Student: The target is an LSM domain-containing protein from Euryarchaeota: MPAKRKYWDEFERNLGKLVEVHTFDGKVYRGFLSSYEEKHGNIYLERVKEKREIDGEERFEVVEGVGIAFRGHNVTRIIFLER
The starting binder is a 94-residue minibinder: SIKEKVLEKILEILKEVFDELKEEFGDFDAEEFVDDYEDIDEGEYFFFFSALYDLFAKIGREDAFEEILELMRENNVPFNVPDLVKALREKLNQ

Structure prediction before any mutation:
């Protein structure tokens, strides 16, 4: 049980900071953590970029719109990119 | 069925890596790991996958983690984590 509380505490500490989200469909996103909801594991990012491979190079390209909401059950990893 | 065969492949990968973790790290407790995730809510499933990735990375088996995800994606095997870890407990007790 302590591991679960540690992860949610980490989300709170990282509000407004850059995070990387991996999803089950194999996509990778980066954006700024604007909010989260523990009950359903919803994660809201703003200023989102999506990782693309172009000519063998990986690039993060802007995703149009205000932001992206991720459902927790579709996420496989979250990486907090800032100290 | 196909679904059962895919699940069994996933369980074989998990057991292989957990056995390797037990050999490399004497304090690794597979049953404790399983117990931690048997009753999590679906909003917390990524905790399981994040923790699983961290374990696999400890012994350089990130490739096996990605294989499990690919099997789940390609075959639409449910990733209901409580069901998966219950099956893993049974596999580990064989």
């Amino acid at each position: 049980m302590p591991a679960k509380r540690k992860y949610w505490d980490e989300f709170e500490r990282n509000l407004g900071k850059l995070v990387e989200v991996h999803t089950f469909d194999g996509k990778v996103y980066r954006g700024f953590l604007s909010s989260y909801e523990e009950k359903h594991g919803n994660i809201y990012l703003e200023r989102v970029k999506e990782k693309r491979e172009i000519d063998g190079e990986e690039r993060f390209e802007v995703v149009e719109g205000v932001g992206i909401a991720f459902r927790g059950h579709n996420v496989t990893r979250i990486i907090f990119l800032e100290r | 069925s196909i679904k059962e065969k895919v699940l069994e492949k996933i369980l074989e990968i998990l057991k292989e890596v957990f056995d390797e973790l037990k050999e490399e790290f004497g304090d690794f407790d597979a049953e404790e790991f399983v117990d931690d995730y048997e009753d999590i809510d679906e909003g917390e499933y990524f905790f399981f996958f994040s923790a699983l990735y961290d374990l696999f990375a400890k012994i350089g088996r990130e490739d096996a983690f990605e294989e499990i995800l690919e099997l789940m994606r390609e075959n639409n095997v449910p990733f209901n984590v409580p069901d998966l870890v219950k099956a893993l407990r049974e596999k580990l007790n064989q």
Where do they meet?

Tutor: The binder's third helix lies against the target's helical K4, Y7, W8 and F11 and reaches its strand residues T76 and R77. The fourth helix meets T76 and the target's loop residues F24 and D25. All structures and outcomes here are computed, and none is confirmed by experiment.

Student: The first round is F46M/P78Q. The binder's F46, in the third helix, rests against the target's W8, F11, I43, G72, V75 and I78, while loop residue P78 has no stable contact. Is affinity expected to increase?

Tutor: Yes, an increase is expected, and this becomes the baseline, the design to beat. M46 keeps the target's W8, F11, I43 and V75 and adds G41, while the binder's S50 gains a backbone hydrogen bond to target T76. Flexible methionine may let the helix settle better, but Q78 also grazes the target's H73 and N74, so neither gets sole credit.

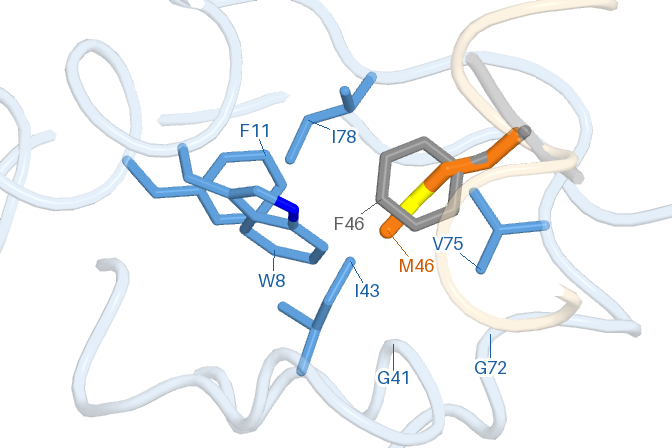
F46M beside the target's W8, F11, I43 and V75, with the old side chain gray, the new one orange and target residues blue. In every panel, a dashed line is a polar contact in that particular model; the text follows the consensus of the predictions, so the two can differ.

Student: The binder's L69, in the fourth helix, contacts the target's F24 and T76. Is L69F predicted to make a better or a worse binder?

Tutor: A worse one, by prediction. F69 has the same partners, but M46 loses the target's W8 and F11, and S50 loses its backbone bond. The larger ring may shift the neighboring helix.

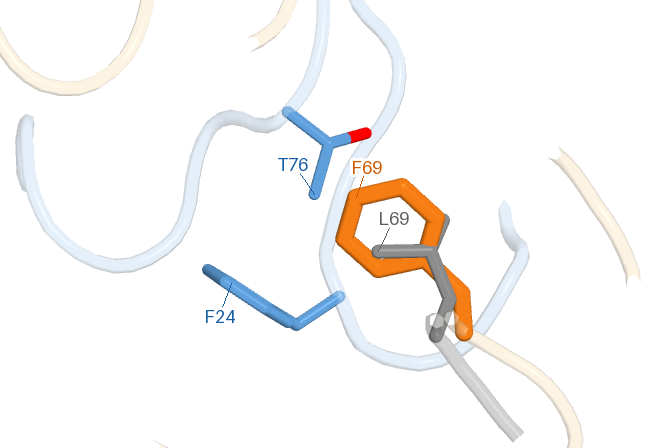
L69F beside the target's F24 and T76.

Student: Next is I40D/S50W/Y53Q. The binder's loop residue I40 has no lasting contact, S50 bonds to the target's T76, and Y53 leans on its R77. Is this expected to bind less or more avidly?

Tutor: Far less avidly, as modelled, and the complex cannot be placed reliably. Tryptophan may be too large where serine sits close to the target's strand, though the other substitutions could contribute.

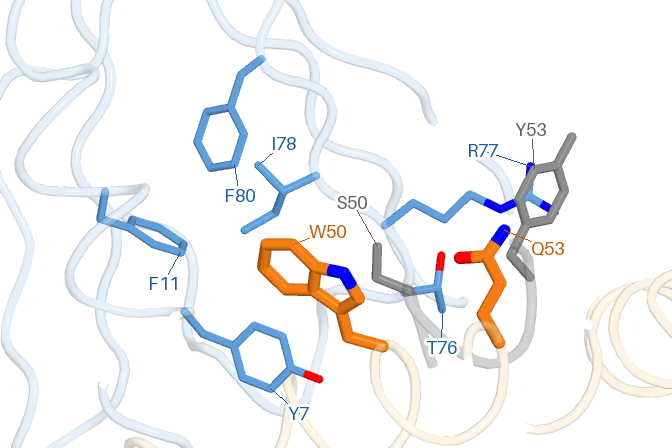
S50W and Y53Q near the target's Y7, T76, R77 and I78.

Student: Is the design predicted to bind better with G43P/F47H/S50A? The binder's G43 skims the target's W8 and E38 through G41, F47 meets its Y7, W8 and F11, and S50 bonds to its T76.

Tutor: No, it is predicted to be much worse, with no trustworthy arrangement. Proline constrains the backbone, and histidine brings polarity to an aromatic patch. Either could be responsible, as could losing the serine.

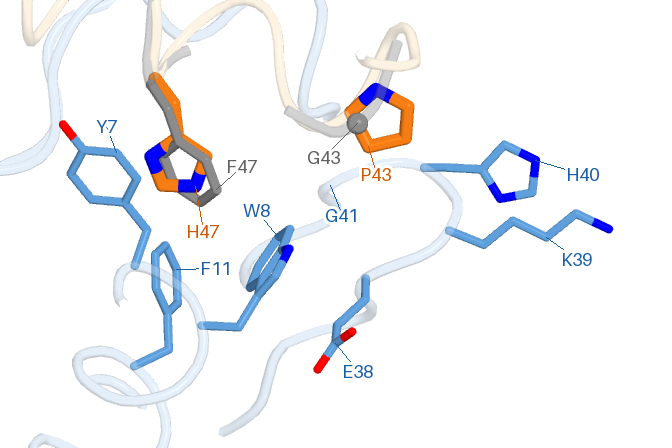
F47H and G43P, laid onto the earlier design's pose, near the target's Y7, W8, F11 and K39.

Student: A51, in the third helix, only brushes the target's Y7. Is A51H a help, a hindrance or neither?

Tutor: A predicted help, and it joins the baseline. H51 also only brushes that tyrosine, so the contacts don't explain the gain.

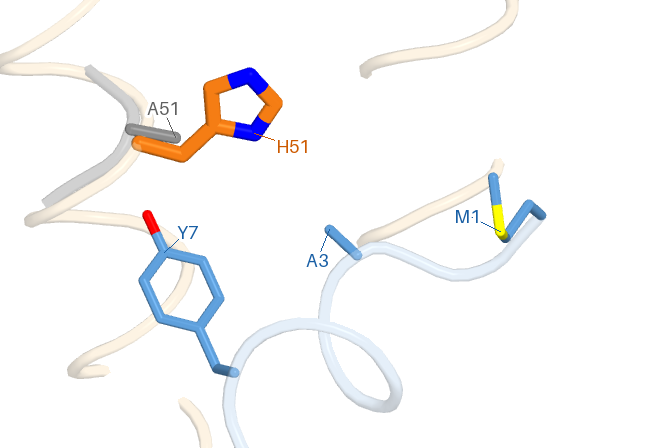
A51H near the target's M1, A3 and Y7.

Student: The binder's loop residue F79 has no regular partner on the target. Describe how F79K is predicted to bind compared with the baseline.

Tutor: It is expected to bind more weakly. Yet K79, E42 and Y45 all gain contact with the target's H73, and Q78 with its F24. Perhaps the phenylalanine supports the binder's own loop; the added contacts offer no explanation.

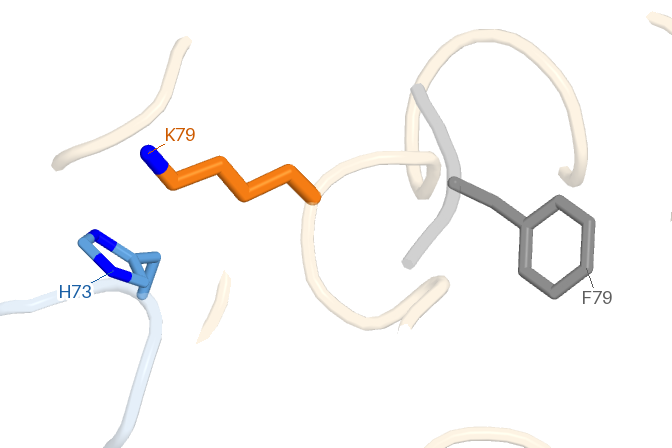
F79K beside the target's H73, with the old binder laid onto the new pose.

Student: F49, in the third helix, sits against the target's F24 and T76. Is F49L expected to increase affinity?

Tutor: No, a decrease is expected. Leucine keeps both partners, and G43 gains a backbone bond to target K39, but S50 loses its bond to T76. In this baseline, the smaller side chain may seat the helix differently.

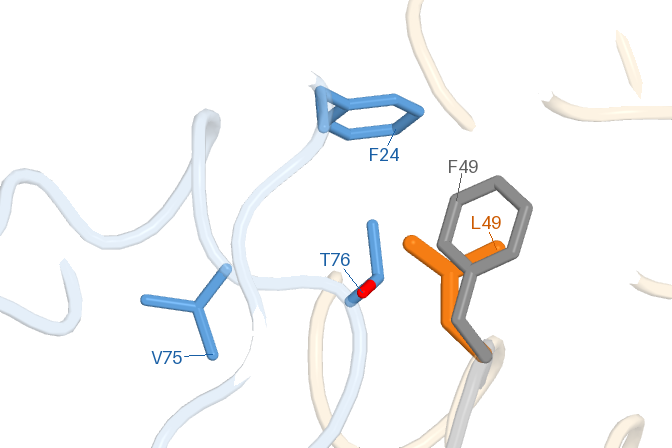
F49L beside the target's F24, V75 and T76.

Student: Now E32L/E44P/L69I. The binder's E32 makes no steady contact, E44 forms a salt bridge with the target's K4 and touches its W8, and L69 meets its F24 and T76. Better or worse?

Tutor: Much worse, in the prediction. I69 keeps its partners and L32 finds none, while P44 loses both. Removing the charge pair and putting proline in the third helix is a plausible cause, though not tested alone.

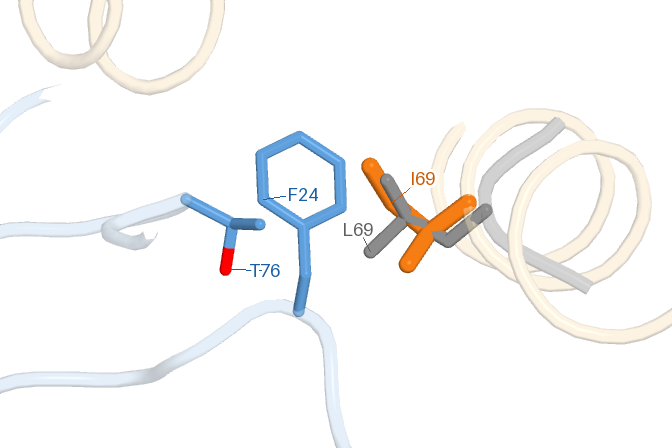
L69I beside the target's F24 and T76.

Student: E44Y/F47W/L69V changes that glutamate and leucine too, plus F47, which now contacts the target's K4, Y7, W8 and F11. Is it modelled as less or more avid?

Tutor: Far less avid, as computed. Y44 hydrogen-bonds to the target's W8 and K4 backbone, but the salt bridge is gone. W47 trades the target's K4 for F80, and V69 keeps its partners. Two enlarged side chains may crowd this patch despite the new contacts.

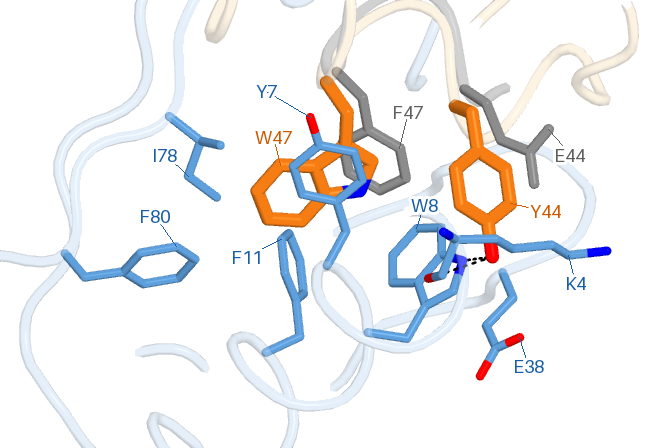
F47W and E44Y among the target's K4, Y7, W8, F11 and F80.

Student: Is the design expected to bind better with just F47Y, at that same aromatic patch?

Tutor: No, far worse binding is predicted. Of the phenylalanine's partners, Y47 keeps only the target's Y7. The sole difference is a hydroxyl, which suggests that this spot tolerates neither added length nor polarity at the ring's tip.

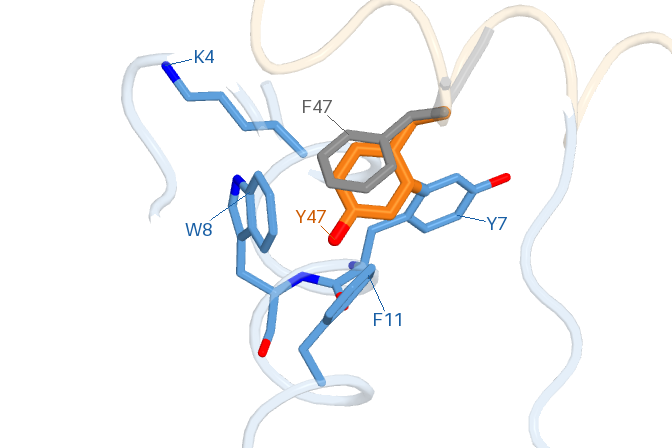
F47Y beside the target's K4, Y7, W8 and F11.

Student: What is the verdict on F49L/R73K? F49 contacts the target's F24 and T76. R73, in the fourth helix, hydrogen-bonds to the backbone of that F24 and touches target D25.

Tutor: A large predicted hindrance. L49 retains only T76, while K73 loses the hydrogen bond and scarcely reaches D25. The drop exceeds that of F49L alone, suggesting that lysine's charge cannot replace arginine's reach and hydrogen bonding here.

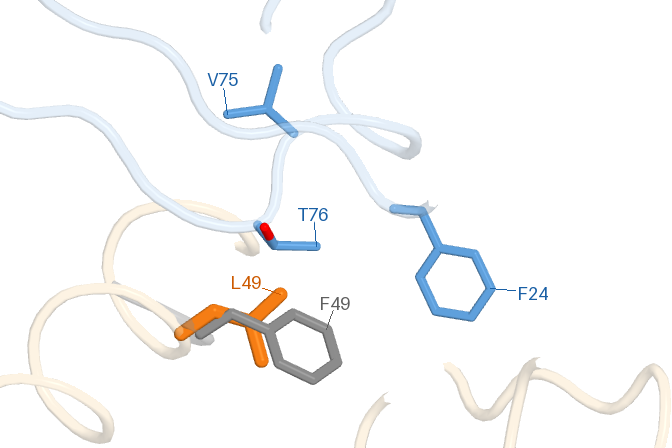
F49L near the target's F24, V75 and T76.

Student: Describe how F65W/L69I/F79K is expected to bind. F65, in the fourth helix, grazes the target's T76, L69 meets its F24 and T76, and F79 has no stable contact.

Tutor: More tightly than the baseline, by prediction, so all three carry forward. W65 lies against the target's T76 and R77, I69 keeps its partners, and K79 reaches its H73. The binder's Y37 and E38 also pick up target K4. Tryptophan's broad ring may cover the strand better, and F79K alone was unfavorable, but W65 is never tested separately.

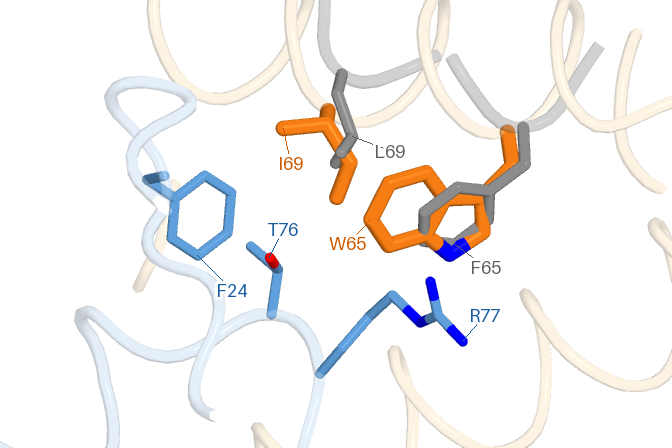
L69I and F65W beside the target's F24, T76 and R77.

Student: D83, in the binder's fifth helix, has no steady target contact. Is D83E expected to increase affinity?

Tutor: Yes, an increase is expected, and it enters the baseline. E83 makes no steady contact either, and the binder's E38 loses its bond to target K4. Glutamate generally suits helices better than aspartate, so the benefit may lie within the binder.

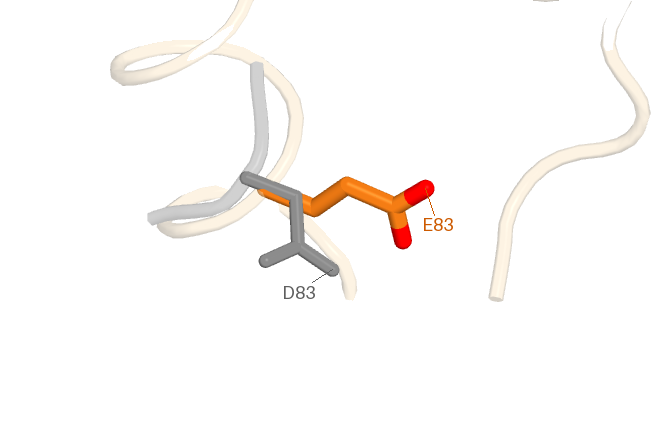
D83E, with no target residue close enough to be drawn.

Student: E66, in the fourth helix, also lacks a target partner. Is E66D predicted to make a better or a worse binder?

Tutor: A worse one, as modelled. D66 finds no partner, while D36 loses the target's A3, and S50 and H51 lose hydrogen bonds to its I78 and Y7. Aspartate may unsettle the helix and alter the fit indirectly.

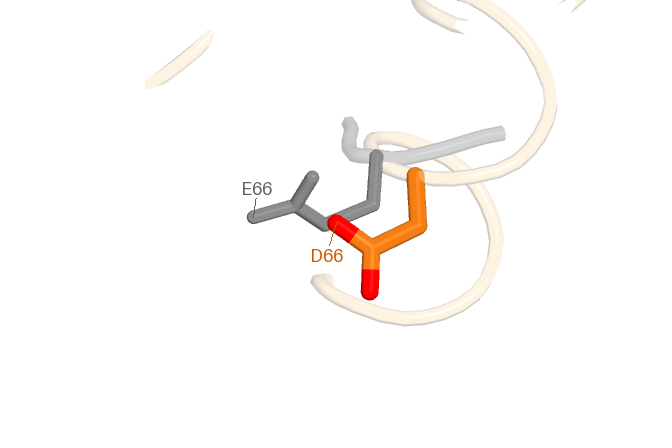
E66D, with no target residue near enough to show.

Student: F49L returns on this baseline, where F49 still contacts the target's F24 and T76. Is it expected to be less or more avid?

Tutor: About equally avid in the prediction, so F49 stays. L49 keeps both partners, and the binder's M72 regains target F24, while E44 trades its salt bridge for a hydrogen bond to target W8. The earlier penalty seems to depend on the surroundings, which now include W65 and I69.

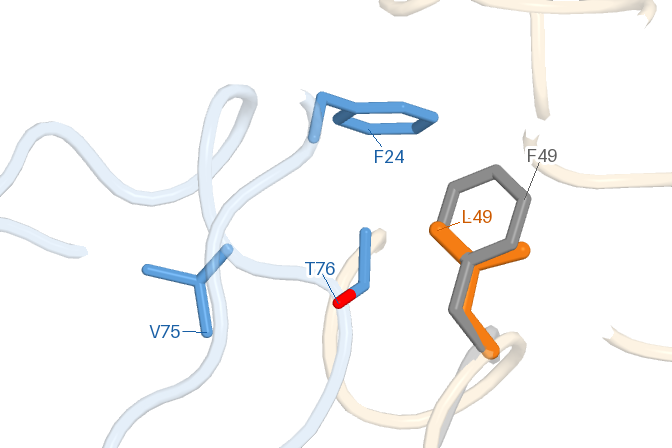
F49L next to the target's F24, V75 and T76.

Student: Is the design predicted to bind better with M46F/F49L? F49 is as before, and M46 nestles among the target's W8, F11, G41, I43 and V75.

Tutor: No, it is predicted to be far worse. F46 exchanges the target's W8 and G41 for G72 and I78, and S50 loses the target's Y7 and its bond to I78. Since F49L alone is neutral here, the rigid ring at 46 is the likely problem, consistent with the first round.

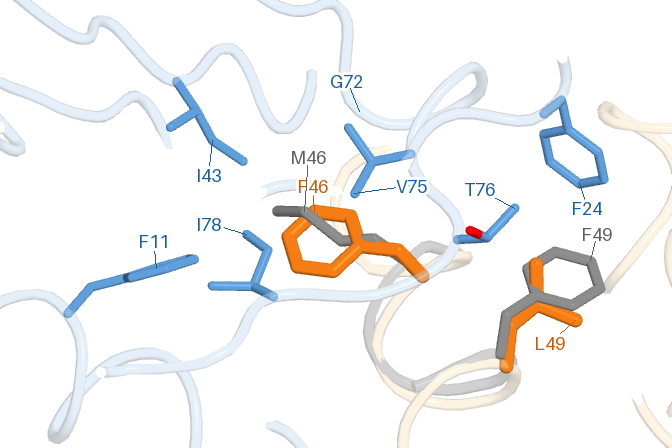
M46F and F49L near the target's F11, F24, I43, V75 and T76.

Student: E74, in the fourth helix, has no lasting target contact. Is E74D a help or a hindrance?

Tutor: Neither, really, by prediction, and the baseline stands. D74 has no partner either. Shortening a glutamate therefore need not always carry a cost.

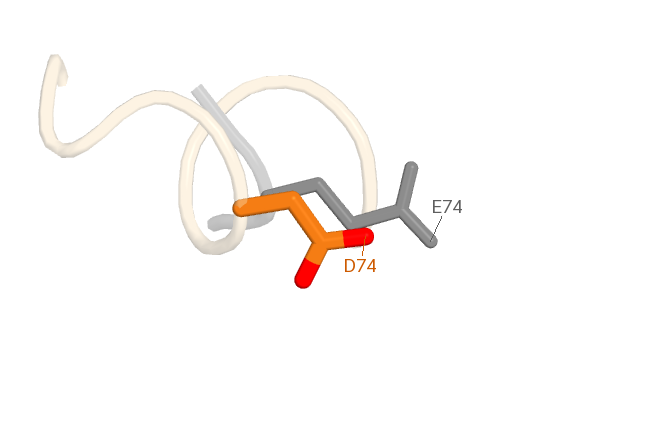
E74D, with no target residue within drawing range.

Student: Describe how D39V/E42V/G43V is predicted to bind. The binder's loop residue D39 grazes the target's K4. At the start of the third helix, E42 hydrogen-bonds to target H73, and G43 makes a backbone bond with target K39.

Tutor: Far more weakly, as computed. V39 has no steady contact, V42 touches the target's H73 without bonding, and V43 meets its H40 instead of K39. Valine's side chain cannot hydrogen-bond, and its bulk may block the close approach glycine allows, but the effects are not separated.

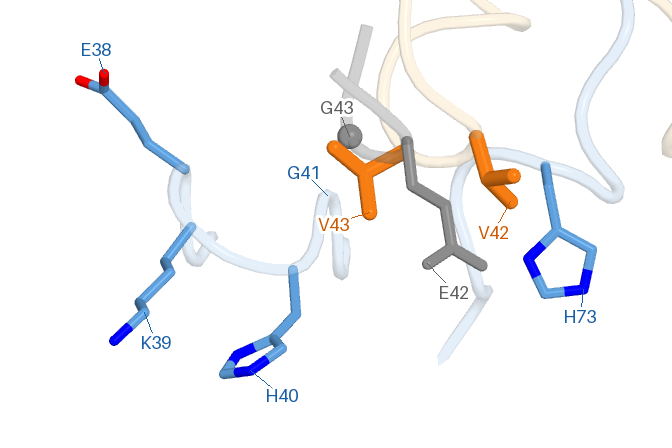
G43V and E42V near the target's K39, H40 and H73.

Student: Which design is best overall?

Tutor: The one carrying F46M/A51H/F65W/L69I/P78Q/F79K/D83E, which has a confidently modelled interface and is predicted to bind far better than the start: SIKEKVLEKILEILKEVFDELKEEFGDFDAEEFVDDYEDIDEGEYMFFFSHLYDLFAKIGREDAWEEIIELMRENNVQKNVPELVKALREKLNQ

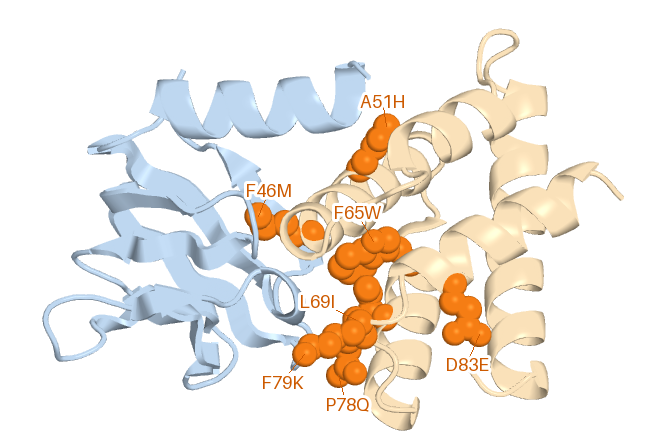
The whole final complex, with the target pale blue, the binder pale orange and side chains that differ from the start as orange spheres.

Student: What does this target want from a binder?

Tutor: The predictions favor a nonpolar center on the third helix: flexible methionine at 46 against the target's W8, F11, I43 and V75, and phenylalanine at 47 against its Y7, W8 and F11. Around the target's F24, T76 and R77, they favor phenylalanine at 49, though leucine can be tolerated, tyrosine at 53, arginine at 73, and tryptophan at 65 in combination with isoleucine at 69.

On evidence from grouped substitutions, they also favor small G43 and S50 for backbone bonds to the target's K39 and T76, and glutamates at 42 and 44 for its H73 and K4. Histidine at 51 and glutamate at 83 are preferred for less clear reasons.

They disfavor tyrosine at 47, phenylalanine at 46 or 69, aspartate at 66, and probably proline early in the third helix. Additional contacts alone are no assurance of better predicted binding.